Researcher: The target is [ribosomal protein bS18]-alanine N-acetyltransferase from Bacillales.

Target sequence: MVLDDIDEVLLIERDAFTTPWEREAFETELTKNQFACYYVVVVDGKVVGYCGLWKVVDEAQITNVAVASEYRGQSYGESLMRYVMEWLKALGVVSLSLEVRVSNTPAQSLYQKLGFRKAGIRKNYYADNQEDAWVMWVKLNDNDTSN

Starting minibinder: LITFTPAVEAAVSPDDRRLILAMLEEILASPDGRLQIDEKSQKGSLLLVKFRLVSAEDGRAYRRWAVGRVRDGRVRIEHVIAAPIRH

Co-folded model of the target and the binder:
């Protein structure tokens, strides 16, 4: 993701969320947060999805992930997440985590398909309805001894 | 004690710094061996604390990381990063 992507990112963000990030939040991540890594999915020259994360040494956490509504259900979210996970693995990241609403069964199912496991609960994490979040986690340094 | 670098003091309001300090003291004082998933980790002198805090400035909940160093029982917070938690 670069600064010139933000206009298209904001269209997706505002469509997907009732309390979207503002432009300034994306600008801060791209220009001031040394720990931030942001990625876009481009289809036919158009930004259709994005993923942001924070990384310190060998730990990372997803901060933001979205796909444009007209592109959902076409595995772009899965492809984006798999790309990010392989990129983090190449950088020596050993663990990746995220938060997801306990009520968001479709997102939980996607993350479980990607190898994430429920690792715990953050109580009253979402301020709108005081909903708990699942914390989900995946090991990226797969030293699978199956050769 | 916990201190902030001048860069953190310039980037974070006094009211939010007080709230962040209180949260950090609570998290770092916890002997909790439970799955407080990545609430804190330490590698050598490097300390990472992960937390949620409602900003006194706008009333919005933020996901936050505090990154700092531990030396001689003292903690110096060198970075505080934040992103809005969205619904």
């Amino acid at each position: 993701m670069v600064l010139d992507d933000i206009d298209e990112v904001l269209l997706i963000e505002r469509d997907a969320f009732t309390t979207p990030w503002e432009r300034e939040a994306f600008e801060t991540e791209l220009t001031k947060n040394q720990f931030a890594c942001y990625y876009v999915v481009v289809v036919d020259g158009k930004v259709v999805g994005y993923c942001g994360l924070w990384k310190v040494v060998d730990e990372a956490q997803i901060t933001n992930v979205a796909v444009a509504s007209e592109y959902r259900g076409q595995s772009y979210g899965e492809s984006l997440m798999r790309y990010v996970m392989e990129w983090l693995k190449a950088l020596g990241v050993v663990s990746l985590s995220l938060e997801v609403r306990v009520s968001n069964t479709p997102a939980q199912s996607l993350y479980q398909k990607l190898g994430f496991r429920k690792a715990g609960i953050r109580k009253n994490y979402y301020a709108d309805n005081q909903e708990d979040a699942w914390v989900m986690w995946v090991k990226l340094n797969d030293n699978d001894t199956s050769n | 004690l916990i201190t902030f670098t001048p860069a953190v003091e310039a980037a974070v309001s006094p009211d939010d710094r007080r709230l962040i300090l209180a949260m950090l003291e609570e998290i770092l004082a916890s002997p909790d061996g439970r799955l407080q998933i990545d609430e804190k980790s330490q590698k050598g002198s490097l300390l990472l604390v992960k937390f949620r805090l409602v900003s006194a400035e706008d009333g919005r909940a933020y996901r936050r990381w505090a990154v700092g160093r531990v030396r001689d029982g003292r903690v110096r917070i060198e970075h505080v990063i934040a992103a809005p938690i969205r619904h």

Modeller: All structures and binding effects here are predicted from modelled interfaces, not measured.

Researcher: What does changing the binder's isoleucine 85 to tyrosine do?

Modeller: It is predicted to weaken binding, so the starting design remains the baseline. This loop isoleucine rests against target Tyr125 and Tyr126, whereas tyrosine only grazes Thr19, Trp21 and Tyr125. The larger ring probably fits poorly.

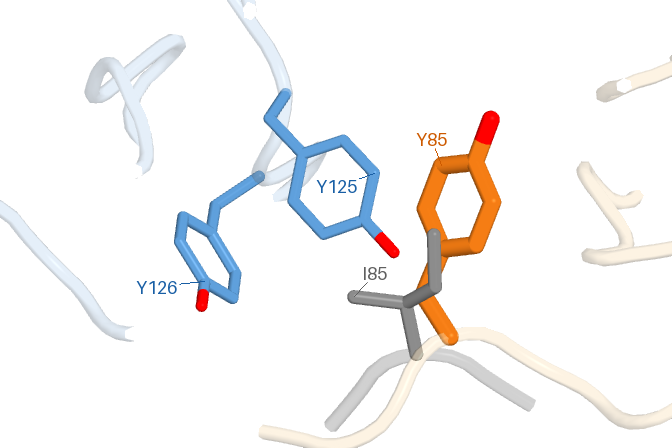
Isoleucine 85 to tyrosine, with the old side chain gray, the new one orange, and target Tyr125 and Tyr126 blue. In every panel, a dashed line is a polar contact in that particular model; the text counts only contacts that most of the models share.

Researcher: And histidine 87 to asparagine, at the binder's tip?

Modeller: This variant is predicted to bind better and becomes the baseline. Asparagine keeps a backbone hydrogen bond to target Thr19 but gives up contacts with Thr18, Ala127 and Asp128, while binder Arg63 gains contact with target Gln61. These changes don't clearly explain the improvement.

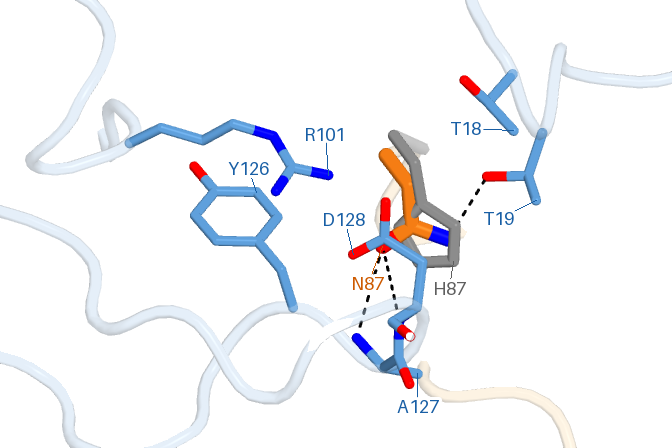
Histidine 87 to asparagine, near target Thr18, Thr19, Ala127 and Asp128.

Researcher: What about histidine 79 to alanine, in strand 5?

Modeller: Predicted binding weakens, so histidine stays. Alanine still touches target Phe35 but cannot make the side-chain hydrogen bond to Gln34. Losing either that bond or the ring could matter.

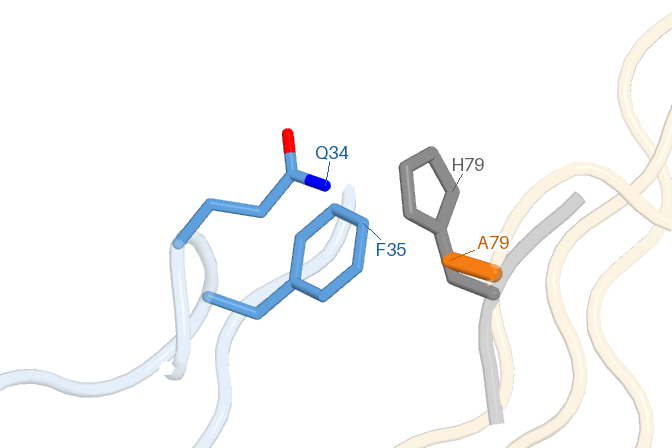
Histidine 79 to alanine, beside target Gln34 and Phe35.

Researcher: Lysine 43 to leucine together with arginine 86 to asparagine?

Modeller: Predicted binding is about the same, and neither is kept. In strand 2, leucine loses lysine's salt bridge to target Asp58. In the terminal loop, asparagine trades a salt bridge with target Glu13 for a hydrogen bond. Their effects could offset each other.

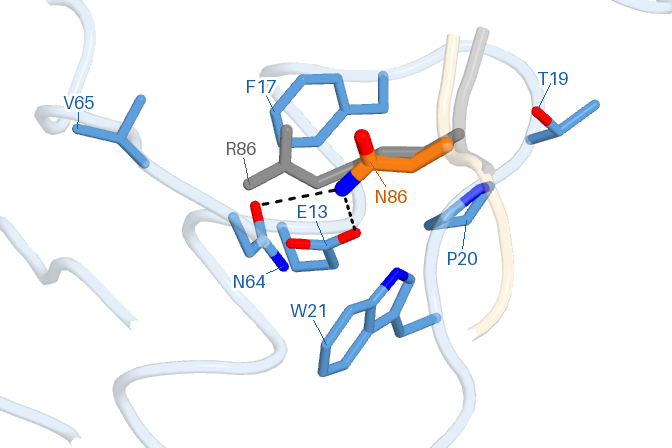
Arginine 86 to asparagine, among target Glu13, Phe17, Trp21 and Asn64.

Researcher: How does arginine 52 to glutamine fare, in strand 3?

Modeller: It makes little predicted difference, and the baseline stands. Glutamine still lies against target Tyr125 without bonding to its backbone, suggesting that arginine's hydrogen bond is dispensable.

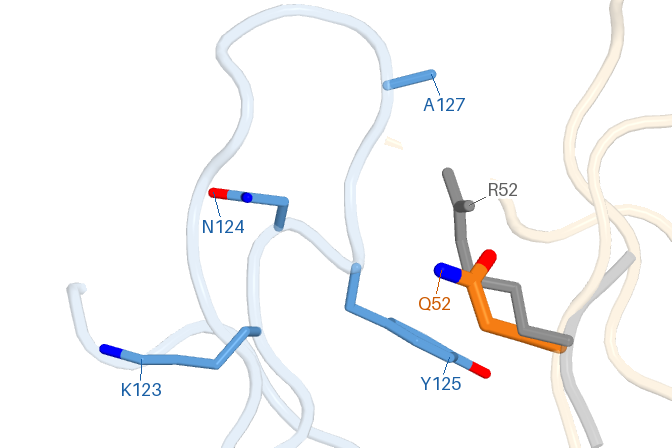
Arginine 52 to glutamine, near target Asn124 and Tyr125.

Researcher: Serine 41 to glutamine plus arginine 63 to isoleucine?

Modeller: By the model, this variant is less likely to bind, so it is dropped. In strand 2, glutamine loses serine's hydrogen bond to target Glu59. In strand 4, isoleucine still meets target Trp54 but loses the Glu99 salt bridge and the bond to Thr63's backbone. Either replacement could be responsible.

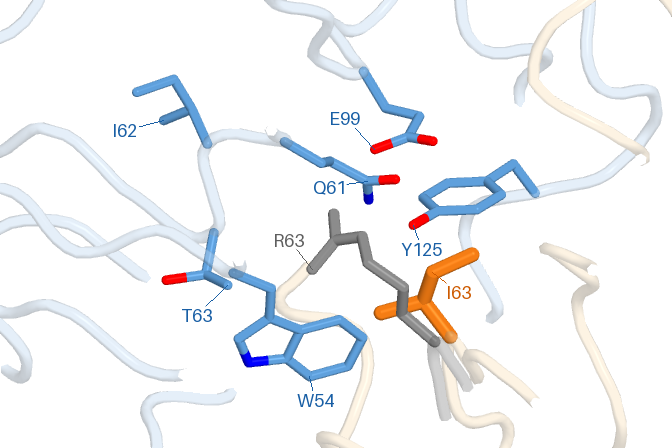
Arginine 63 to isoleucine, with target Trp54, Thr63 and Glu99.

Researcher: What about isoleucine 81 to tyrosine with isoleucine 85 to leucine?

Modeller: The pair is predicted to bind far worse, and both isoleucines stay. In strand 5, tyrosine keeps the same target partners, Asn33, Phe35 and Trp54, while leucine retains Tyr125 but loses Tyr126. Poorer shape matching is plausible, though the contacts hardly explain so large a drop.

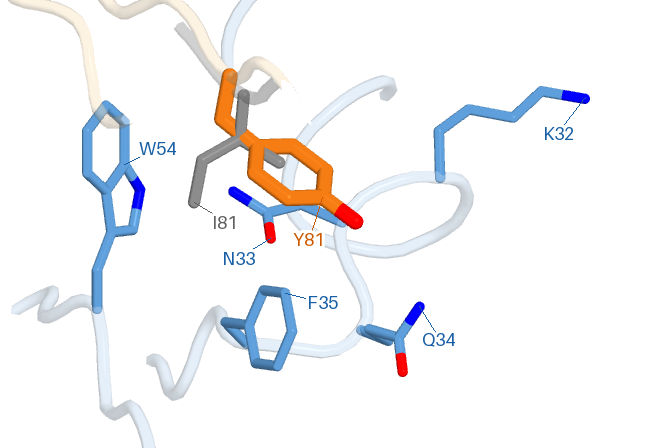
Isoleucine 81 to tyrosine, beside target Asn33, Phe35 and Trp54.

Researcher: And alanine 82 to tyrosine, in that same strand?

Modeller: Modelled binding is essentially unchanged, so alanine remains. Both residues merely brush target Glu29 and Trp54, so the added bulk apparently finds little to grip.

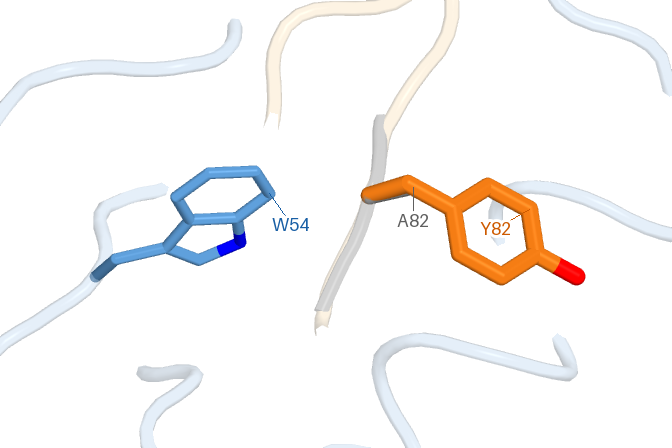
Alanine 82 to tyrosine, near target Trp54.

Researcher: What does arginine 86 to asparagine do alone?

Modeller: It is predicted to strengthen binding and joins the baseline. Asparagine hydrogen-bonds to target Glu13 and Asn64 and sits against Phe17 and Trp21, while binder Arg60 gains bonds to the backbone of target Thr19 and Pro20. A compact amide seems to fit well despite the lost salt bridge. By inference, lysine 43 to leucine cancels this benefit in the earlier pair.

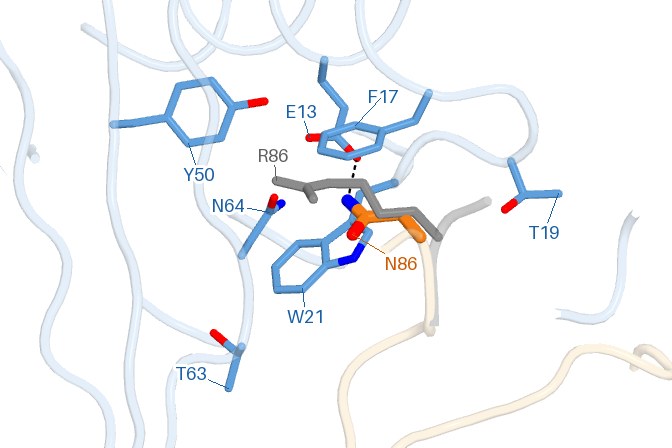
Arginine 86 to asparagine, with target Glu13, Phe17, Trp21 and Asn64.

Researcher: Glutamine 36 to asparagine?

Modeller: The prediction hardly moves, and glutamine stays. Neither residue at this loop position makes lasting contact with the target.

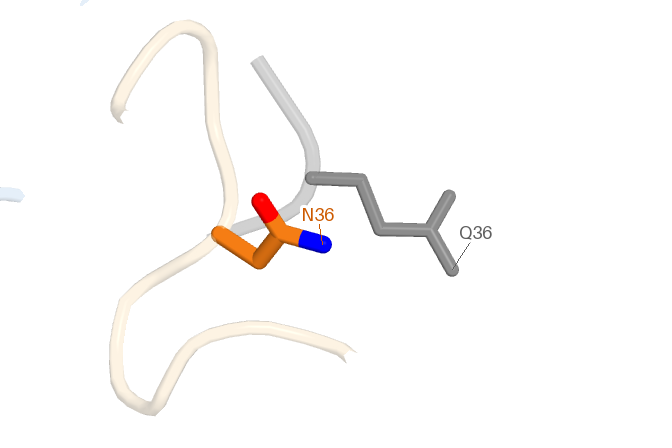
Glutamine 36 to asparagine, with no target residue close enough to draw.

Researcher: How about serine 41 to alanine with lysine 50 to arginine?

Modeller: This variant is predicted to bind worse and is set aside. Arginine preserves strand 3's salt bridge to target Glu59, but alanine lacks the hydroxyl that bonds to that glutamate. Both serine replacements lose this bond, which suggests it matters, though neither variant isolates it.

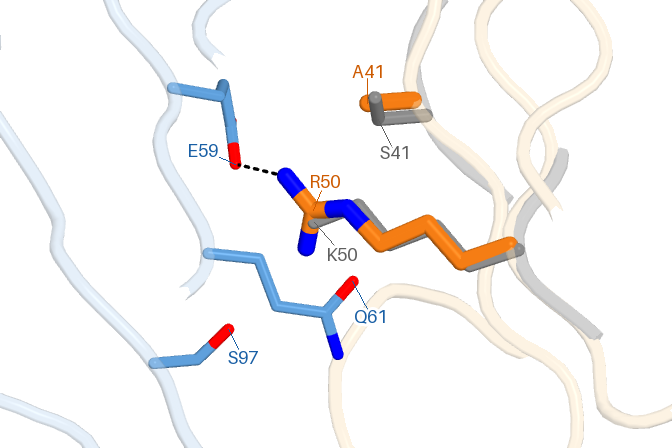
Serine 41 to alanine and lysine 50 to arginine, near target Glu59, Gln61 and Ser97.

Researcher: Valine 67 to isoleucine, in strand 4?

Modeller: It is about as likely to bind, by the model, so the baseline holds. Isoleucine reaches target Val56 as well as Phe35, but binder His79 loses its bond to target Gln34, perhaps offsetting the gain.

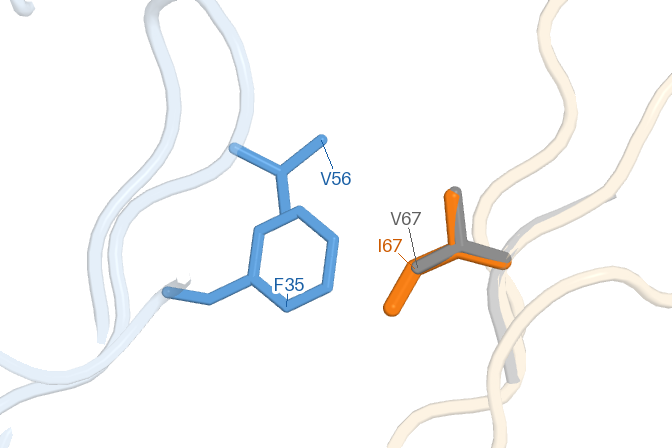
Valine 67 to isoleucine, beside target Phe35 and Val56.

Researcher: Tryptophan 65 to leucine plus asparagine 86 to isoleucine?

Modeller: Together they are predicted to weaken binding greatly, and neither is kept. In strand 4, tryptophan spans target Trp54, Lys55, Val56, Ala60 and Gln61, hydrogen-bonding to the last, whereas leucine reaches only Trp54. Isoleucine forfeits the hydrogen bonds to target Glu13 and Asn64. Both losses plausibly contribute.

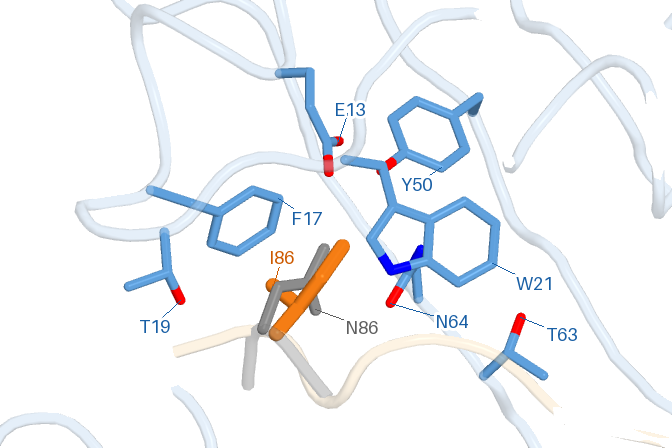
Asparagine 86 to isoleucine, among target Glu13, Phe17, Trp21 and Asn64.

Researcher: What happens with histidine 79 to asparagine?

Modeller: It is predicted to bind worse, so histidine remains. Asparagine keeps both the hydrogen bond to target Gln34 and the contact with Phe35. Taken with the alanine result, this suggests the ring's fit matters more than the bond.

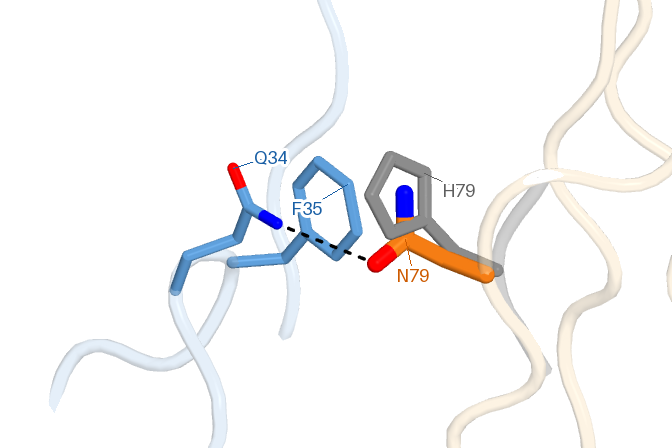
Histidine 79 to asparagine, beside target Gln34 and Phe35.

Researcher: And leucine 35 to tryptophan, in a loop?

Modeller: Binding is far less likely, by the model, and leucine stays. Leucine skims target Ile121, while tryptophan finds no stable partner. Binder Ile37, Ser41 and Arg63 also lose interactions with target Ala119, Glu59 and Gln61, respectively, so the bulky ring may shift how the binder sits.

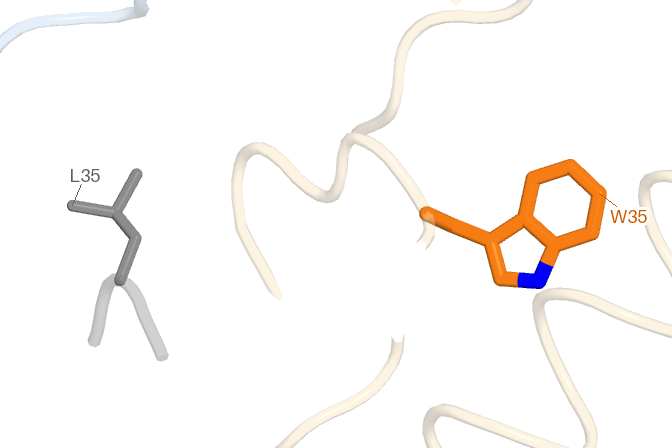
Leucine 35 to tryptophan, with the old binder overlaid on the new pose and no target residue close enough to draw.

Researcher: Aspartate 38 to glycine together with valine 67 to isoleucine?

Modeller: The pair is predicted to bind better, and both enter the baseline. Isoleucine again adds target Val56. Glycine only grazes target Arg122, but nearby binder Leu35 gains a backbone hydrogen bond to that residue. Since isoleucine alone changes little, glycine probably helps, alone or in combination, perhaps by letting its loop settle differently.

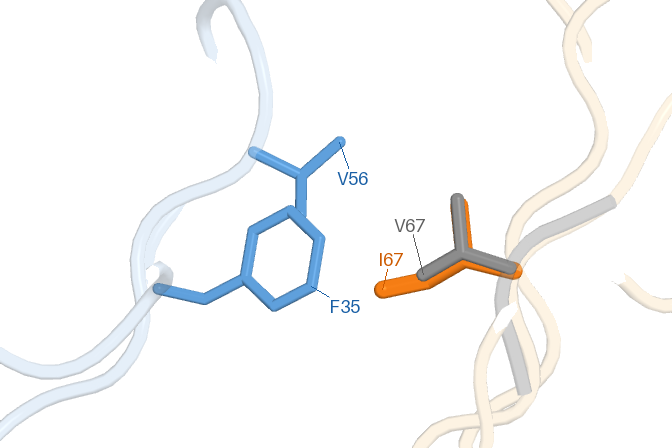
Valine 67 to isoleucine, with target Phe35 and Val56.

Researcher: Which design is best overall?

Modeller: The current baseline, which is predicted to bind far better than the start. It carries aspartate 38 to glycine, valine 67 to isoleucine, arginine 86 to asparagine and histidine 87 to asparagine.

Final sequence: LITFTPAVEAAVSPDDRRLILAMLEEILASPDGRLQIGEKSQKGSLLLVKFRLVSAEDGRAYRRWAIGRVRDGRVRIEHVIAAPINN

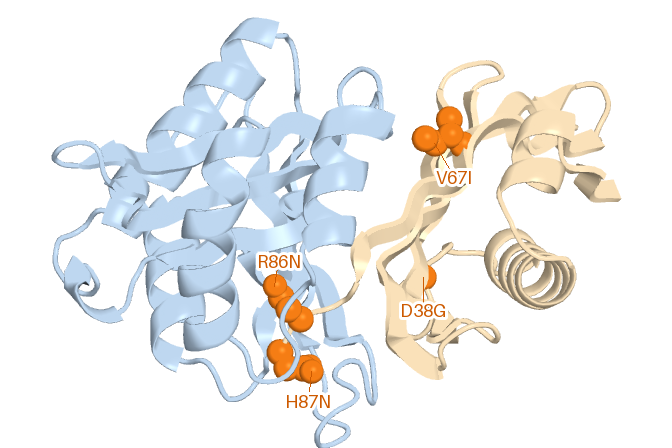
The final complex, with the target pale blue, the binder pale orange and the changed side chains as orange spheres.

Researcher: What does this target want from a binder?

Modeller: The predictions favor a closely fitted, largely hydrophobic face: binder Trp65, valine or isoleucine at 67, His79 and Ile81 over the target's Phe35, Trp54 and Val56 patch, with binder Ile85 against target Tyr125 and Tyr126.

Around it, they favor polar partners for the target's acids: binder Ser41 and Lys50 for Glu59, Lys43 for Asp58, and Arg63 for Glu99. Support for these, and for Trp65 and Ile81, comes from contacts and paired replacements. The preferred binder loops have asparagine at 86 and 87 and, at least alongside Ile67, glycine at 38.

The predictions argue against large aromatics at binder positions 35 and 85, smaller residues at 79, and nonpolar replacements for the side chains that meet those acids.